# Mutating an antibody Fv against a Wolbachia tetratricopeptide repeat protein

Target, a tetratricopeptide repeat protein from unclassified Wolbachia, possibly a single domain: MFSRSLTGSKKHYDSDHFEIVKPLANLGTVYGTLGDPQKAKELFERALPIFEKHYGSGHVQVAKLLANLGIAYGALGDHKKQEELLEQALPIFEKHYGPDHPEVAKLLAELDDI

Starting Fv (heavy chain H: and light chain L:, each numbered sequentially): VH: QVQLVQSGAEVKKPGSSVKVSCKASGYTFTDHDMHWVRQAPGQGLEWMGWIYPEDDSIQYNEKFKGRVTITADKSTSTAYMELSSLRSEDTAVYYCAREYGGLLYWGQGTTVTVSS VL: DIQMTQSPSSLSASVGDRVTITCKASQNINKELAWYQQKPGKAPKSLISSATTLQSGVPSRFSGSGSGTDFTLTISSLQPEDFATYFCQQDYSAPWTFGQGTKVEIK

The predicted pose of the binder on its target:
Amino acid sequence: MFSRSLTGSKKHYDSDHFEIVKPLANLGTVYGTLGDPQKAKELFERALPIFEKHYGSGHVQVAKLLANLGIAYGALGDHKKQEELLEQALPIFEKHYGPDHPEVAKLLAELDDI
Amino acid sequence: QVQLVQSGAEVKKPGSSVKVSCKASGYTFTDHDMHWVRQAPGQGLEWMGWIYPEDDSIQYNEKFKGRVTITADKSTSTAYMELSSLRSEDTAVYYCAREYGGLLYWGQGTTVTVSS
Amino acid sequence: DIQMTQSPSSLSASVGDRVTITCKASQNINKELAWYQQKPGKAPKSLISSATTLQSGVPSRFSGSGSGTDFTLTISSLQPEDFATYFCQQDYSAPWTFGQGTKVEIK
Repeated sequence: MFSRSLTGSKKHYDSDHFEIVKPLANLGTVYGTLGDPQKAKELFERALPIFEKHYGSGHVQVAKLLANLGIAYGALGDHKKQEELLEQALPIFEKHYGPDHPEVAKLLAELDDI
Repeated sequence: QVQLVQSGAEVKKPGSSVKVSCKASGYTFTDHDMHWVRQAPGQGLEWMGWIYPEDDSIQYNEKFKGRVTITADKSTSTAYMELSSLRSEDTAVYYCAREYGGLLYWGQGTTVTVSS
Repeated sequence: DIQMTQSPSSLSASVGDRVTITCKASQNINKELAWYQQKPGKAPKSLISSATTLQSGVPSRFSGSGSGTDFTLTISSLQPEDFATYFCQQDYSAPWTFGQGTKVEIK
């Protein structure tokens, strides 16, 4: 069972509190490492709209969060969603890093392994 | 309010270098890409490169690779563009521009004149 | 490099006229196109992102359309403050390239 902020909590510190959400994304990565991809997924999904507002759509930090979310979906057995999210992140990585950068190669390798 | 304040106009001789500064305020400097774009008199706009100050990721326009260096100083929220081996065709207005959501937010421009 | 070609290079128009400016990319750029307005002695101002998305504060007489290689900026009823040079720009792949500009002048 995912423990989440109550609706009122979202309203009290939402939209402009990126500093609160950034630790949630980091915590999502920790839950992924600990073998709890359901919790990782839930934390990444909560963080994503706030990252999009803070960074703007098409930003590399949003793409990193999309890739992490995709990996969480894959760990939960949803490989179609994993592929969709990694493919969404790939052009942003290529634009930001350039096509020959190791981060792009890592993302391509993840896509090949699906 | 986002503001980008650039250093003042410069007159340079061929073969020298110029370094233009761009001080950012009104947003978190490290979180958004900073572009450099120039405009020669009566001409269109030419993208020179960008830097992401969070991790110093950089891309350059290949046309300028080897002559342009873009840097960022997080402690002063200031981006820099240095262009070396100046030629008369480098005479232009040089702009910094902060990107958000696929939109550029421009500084006031810095006129660089290269003449003998 | 992706080449961006604007048409026309300049035009003369009267207040109230409908103005159409086109931008052609040398390859498919999906909708990765922005439009900018620039007045003499000023920095460019963003008008439209992603081919069609009007920036907040930009008058609704401005609109953008197109995808792939062919894009259009339209000013439905030209106002005195709209006499300027307009640029398209692709942000599909580096280097980010601009059209050569279209100067809109008073007739």

Every structure and effect described here is predicted, and none comes from a binding measurement.

## Mutant 1: H:Y52I

H:Y52I is strongly disfavored by the calculation. In the starting design, this CDR-H2 tyrosine lies against target H59, V60 and H96 and hydrogen-bonds to Q61. The mutant cannot be placed reliably, perhaps because isoleucine has neither the ring's reach nor its hydroxyl.

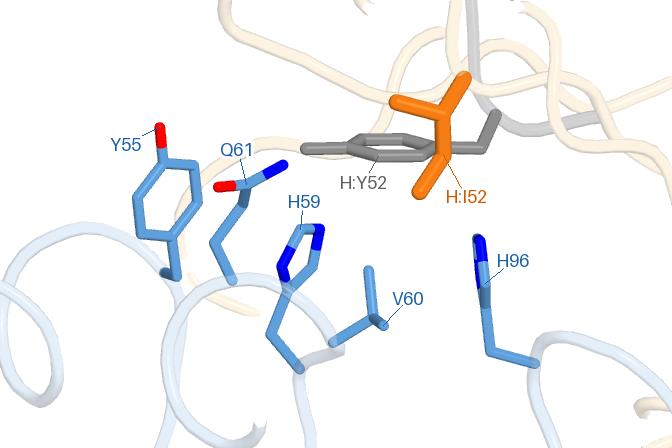
H:Y52I near target H59, V60, Q61 and H96, with the old side chain gray, the new one orange and target residues blue. In every panel, a dashed line is a polar contact in that particular model; the text counts only contacts that most of the models share.

## Mutant 2: H:D31Y

With H:D31Y, predicted affinity decreases sharply. The CDR-H1 aspartate hydrogen-bonds to target H54, rests against H54 and Y55, and bonds to H59 through its own backbone. No dependable pose emerges with tyrosine, which plausibly cannot reproduce the compact carboxylate's interaction.

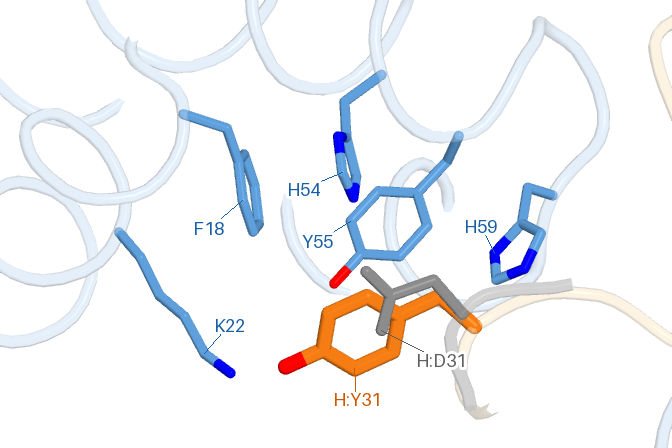
H:D31Y laid onto the earlier pose, near target H54, Y55 and H59.

## Mutant 3: H:S57L/H:G101H

H:S57L/H:G101H underperforms badly in silico. H:S57 sits against target H96, while H:G101 in CDR-H3 only grazes target Y55, G56 and S57. Both mutations add bulk, but the binding mode becomes uncertain and neither can be singled out.

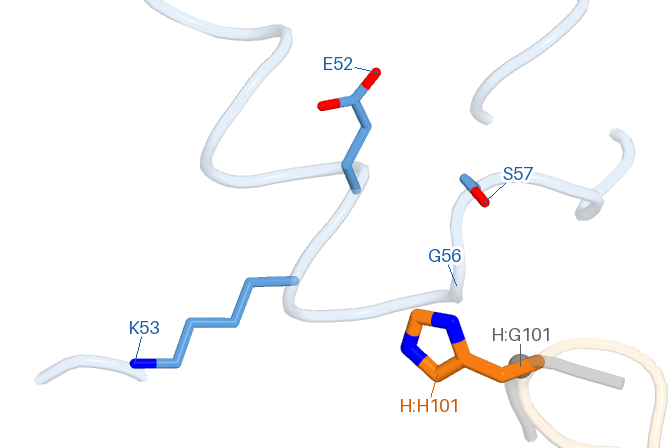
H:G101H near target E52, K53, G56 and S57.

## Mutant 4: H:H32F

H:H32F strengthens the modelled interaction and becomes the best design so far. Like the histidine, this CDR-H1 phenylalanine leans on target Y55, and a less polar ring may suit that aromatic neighbor better. Elsewhere, L:D91 adds packing and a salt bridge to its backbone hydrogen bond with target K95, while H:Y100 loses touch with target G56.

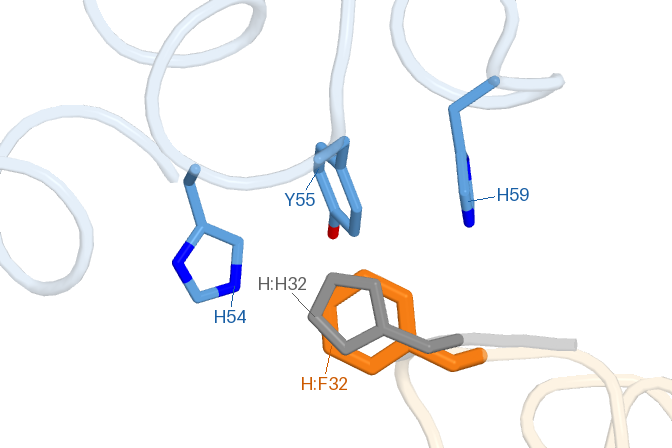
H:H32F near target H54, Y55 and H59.

## Mutant 5: H:S57T/H:Y100H

H:S57T/H:Y100H is favored by the calculation, and both mutations are carried forward. Threonine keeps the contact with target H96 and offers an extra methyl group. In CDR-H3, histidine stays against target Y55 but gives up the tyrosine's hydrogen bond to the K53 backbone. L:D91 also loses its packing against target K95. These contacts do not explain the gain, and neither mutation can claim it alone.

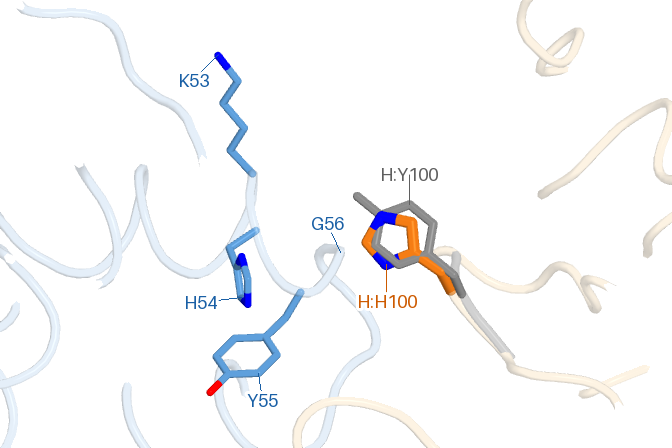
H:Y100H near target K53, H54, Y55 and G56.

## Mutant 6: H:F32L/H:Q59K

The modelled interaction gets much weaker with H:F32L/H:Q59K. In the best design so far, H:F32 touches target H59 as well as Y55, and H:Q59 hydrogen-bonds to the backbone of target K95 and H96. The mutant has no trustworthy pose. Losing the ring could be responsible, as could replacing a neutral amide with a positive charge near K95.

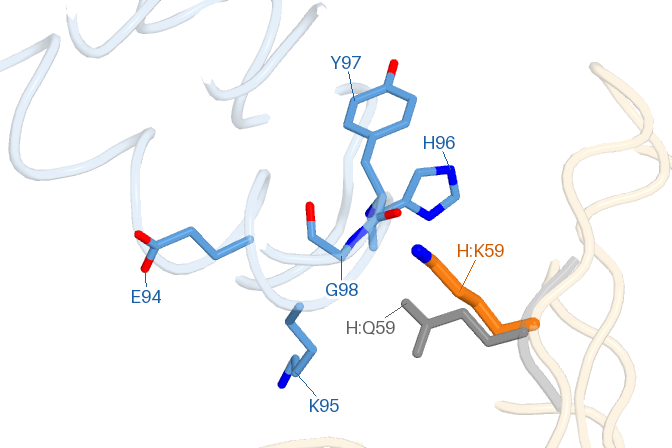
H:Q59K laid onto the earlier pose, near target K95, H96 and Y97.

## Mutant 7: H:D31F/H:T57H

For H:D31F/H:T57H, predicted affinity falls steeply. Phenylalanine has no side-chain group to replace the aspartate's hydrogen bond to target H54, and histidine brings a ring where a small threonine meets target H96. With the pose unresolved, either could be the cause.

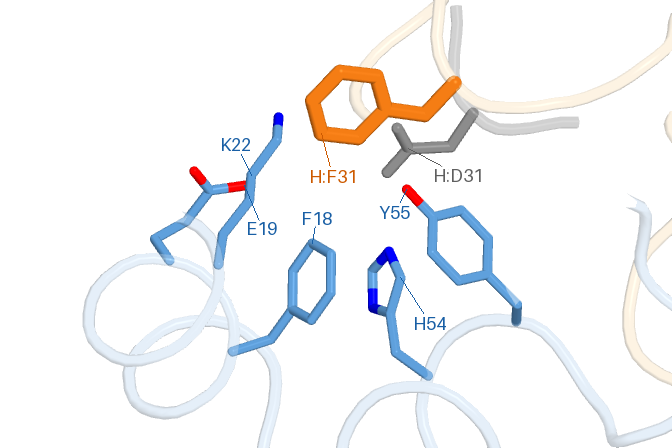
H:D31F laid onto the earlier pose, near target F18, K22, H54 and Y55.

## Mutant 8: H:D33N

H:D33N outperforms the best design so far in silico and replaces it. This CDR-H1 residue only brushes target H96, before and after, so the contacts offer no explanation. Removing a charge while keeping the shape may make the side chain cheaper to shield from water.

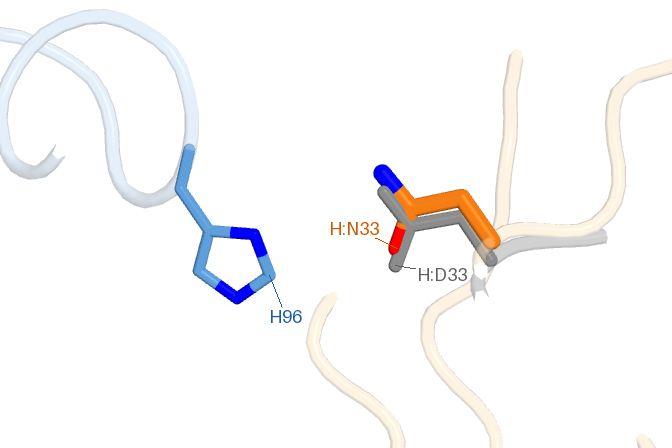
H:D33N beside target H96.

## Mutant 9: H:Y27L

The calculation disfavors H:Y27L. Neither side chain makes lasting contact with the target, and the only gain is between H:T57 and target Y97. The cost may be indirect, since an aromatic residue here often supports the CDR-H1 loop.

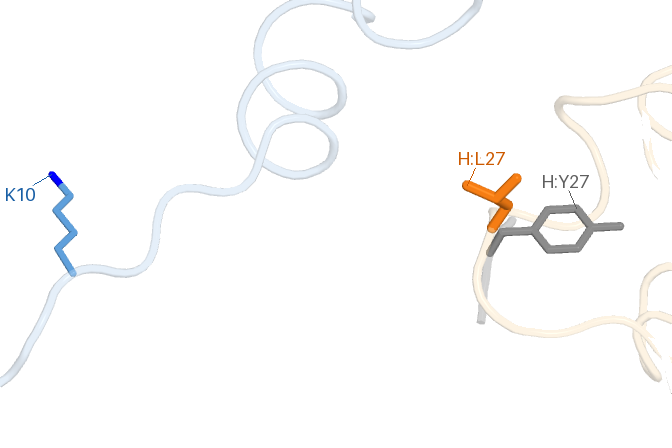
H:Y27L with target K10.

## Mutant 10: H:Y52F

Predicted affinity decreases with H:Y52F. The ring still meets target H59, V60 and H96, but the hydrogen bond to Q61 goes with the hydroxyl. The penalty is milder than with isoleucine, suggesting that the ring does much of the work and the hydroxyl adds to it.

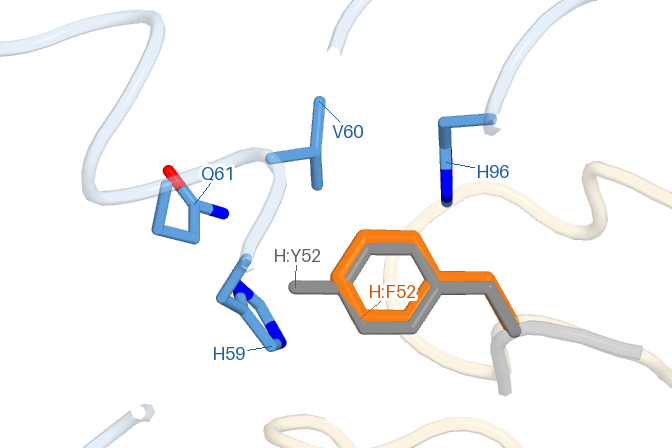
H:Y52F near target H59, V60, Q61 and H96.

## Mutant 11: H:F32I

H:F32I greatly weakens the modelled interaction. The phenylalanine spans target Y55 and H59, whereas the isoleucine mutant finds no convincing placement. Hydrophobicity alone appears insufficient, and a flat ring probably fits these aromatic neighbors better than a branched chain.

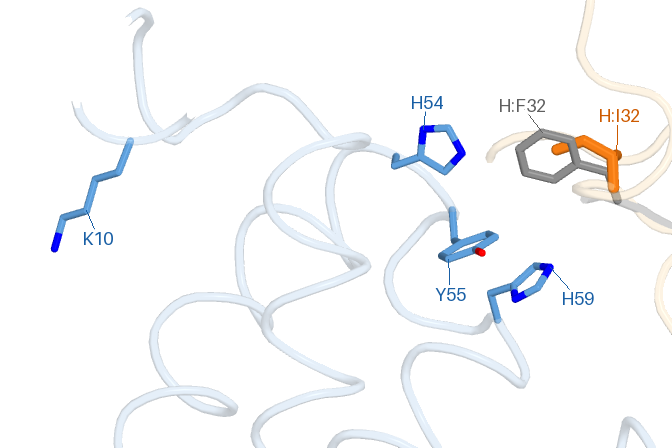
H:F32I near target H54, Y55 and H59.

## Mutant 12: H:D31V/H:F32L

H:D31V/H:F32L is heavily disfavored by the calculation. It removes both the carboxylate that bonds to target H54 and the ring against Y55 and H59. The resulting pose is too uncertain to interpret, and the two effects cannot be separated.

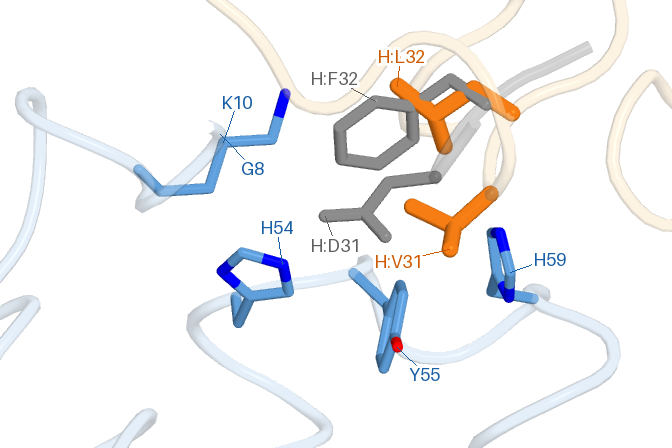
H:D31V/H:F32L laid onto the earlier pose, near target H54, Y55 and H59.

## Mutant 13: H:F32H

The reversion H:F32H underperforms by a wide margin in silico. Histidine keeps the contact with target Y55 but loses H59. Together with mutant 4, this suggests that the site prefers the larger, nonpolar ring.

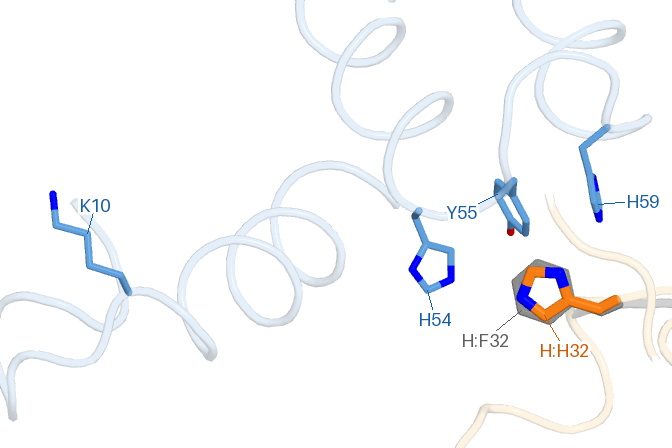
H:F32H near target H54, Y55 and H59.

## Mutant 14: H:Y52N/L:E32D

H:Y52N/L:E32D brings a large decrease in predicted affinity. Asparagine retains target H96 but loses H59, V60 and the bond to Q61, while the shorter CDR-L1 acid keeps its salt bridge to target K95. H:F32 also loses target H59, and H:Q59 its bond to the H96 backbone, although H:H100 gains one to the target G56 backbone. The missing tyrosine is the likelier cause, but it is not tested alone here.

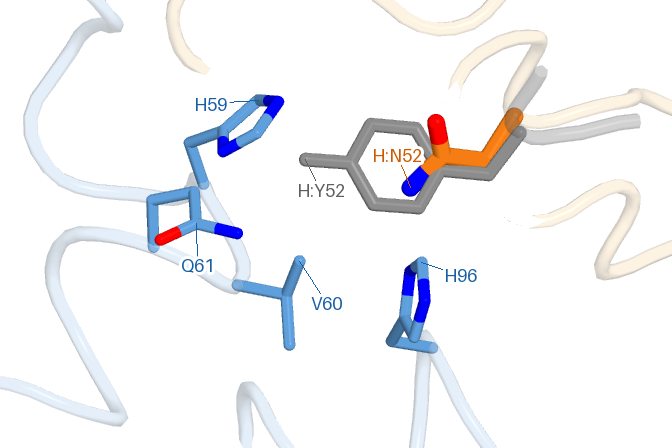
H:Y52N near target H59, V60, Q61 and H96.

## Mutant 15: H:Y52L/L:Y92F

With H:Y52L/L:Y92F, the modelled interaction is far weaker. Leucine, like asparagine, keeps only target H96 among the tyrosine's partners. The CDR-L3 residue skims target K95 with or without its hydroxyl. The pattern again points to H:52, though a light-chain contribution cannot be excluded.

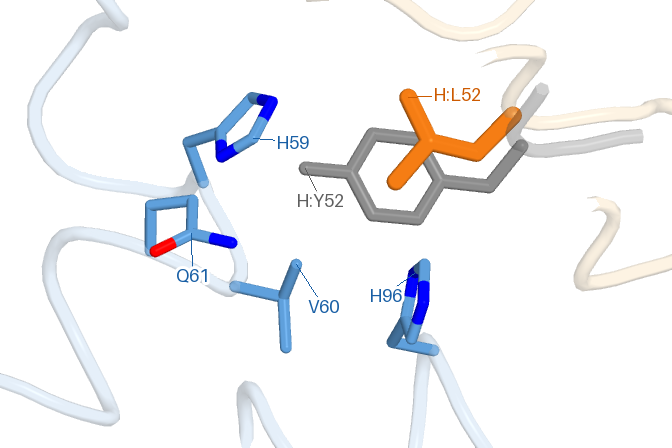
H:Y52L near target H59, V60, Q61 and H96.

## Mutant 16: H:D31T/H:N33Q

The calculation strongly disfavors H:D31T/H:N33Q. Threonine is polar but lacks the aspartate's charge and geometry for bonding to target H54, and glutamine lengthens a side chain at the fringe of target H96. No reliable complex is modelled, so the blame stays undivided.

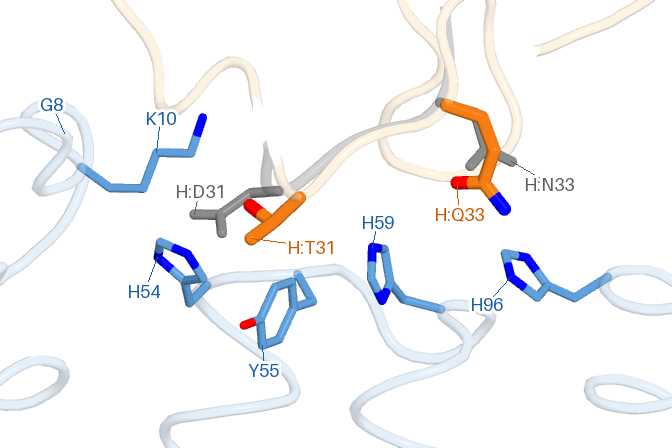
H:D31T/H:N33Q laid onto the earlier pose, near target H54, Y55, H59 and H96.

## Mutant 17: H:F32V

Predicted affinity drops markedly for H:F32V. Valine loses target Y55 and hardly reaches H59, and neighboring H:D31 loses its Y55 contact too. The phenyl ring may therefore help seat this stretch of CDR-H1.

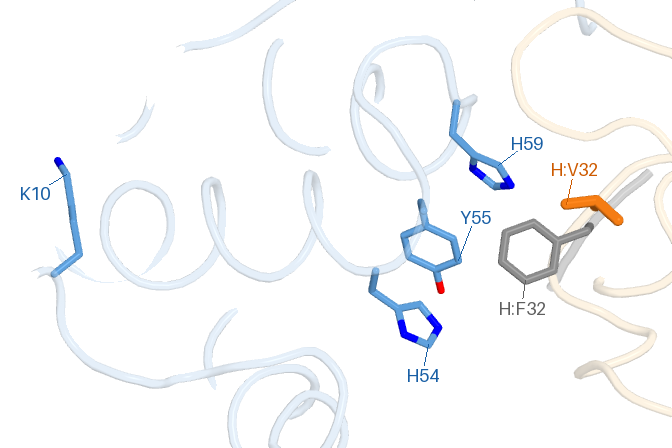
H:F32V near target H54, Y55 and H59.

## Mutant 18: H:D31Y/H:H100Y

H:D31Y/H:H100Y underperforms severely in silico. Both replaced residues engage target H54 in the best design so far, with H:H100 now hydrogen-bonding to its backbone. The mutant's pose is uncertain. H:D31Y alone is already very costly in mutant 2, so this says little about restoring H:Y100.

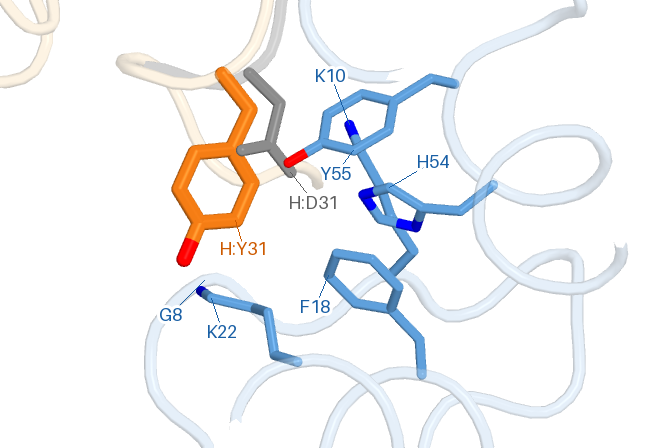
H:D31Y laid onto the earlier pose, near target F18, K22, H54 and Y55.

## What the target wants from a binder

The best design overall is mutant 8, which carries H:H32F/H:D33N/H:S57T/H:Y100H. It far outperforms the starting design in silico, and its interface is predicted with confidence.

Final sequence: VH: QVQLVQSGAEVKKPGSSVKVSCKASGYTFTDFNMHWVRQAPGQGLEWMGWIYPEDDTIQYNEKFKGRVTITADKSTSTAYMELSSLRSEDTAVYYCAREHGGLLYWGQGTTVTVSS VL: DIQMTQSPSSLSASVGDRVTITCKASQNINKELAWYQQKPGKAPKSLISSATTLQSGVPSRFSGSGSGTDFTLTISSLQPEDFATYFCQQDYSAPWTFGQGTKVEIK

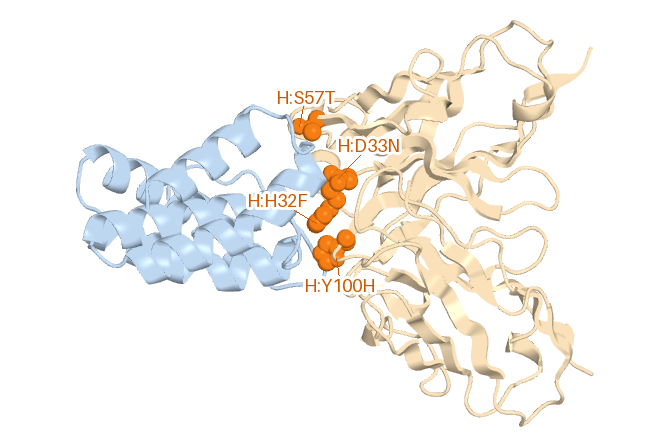
The final complex, with the target pale blue, the binder pale orange and side chains that differ from the start as orange spheres.

Around target H54, Y55 and H59, the predictions favor aspartate at H:31 for hydrogen bonding and phenylalanine at H:32 for ring contacts. At H:52 they favor tyrosine, whose ring covers target H59, V60 and H96 while its hydroxyl reaches Q61.

Target H96 is also met by H:W50 and H:T57, and the neutral amide of H:Q59 bonds to the K95 and H96 backbone. Target K95 pairs with the acids L:E32 and L:D91 and rests against L:W96. These are features of the favored model, but none is tested by a single mutation. Asparagine is preferred to aspartate at H:33, whereas H:T57 and H:H100 are supported only as a pair.

The predictions argue against replacing H:D31, putting aliphatic residues or histidine at H:32, removing the ring or hydroxyl at H:52, and exchanging H:Y27 for leucine. Added bulk at H:57 or H:101 and lysine at H:59 deserve caution, though they appear only in disfavored double mutants.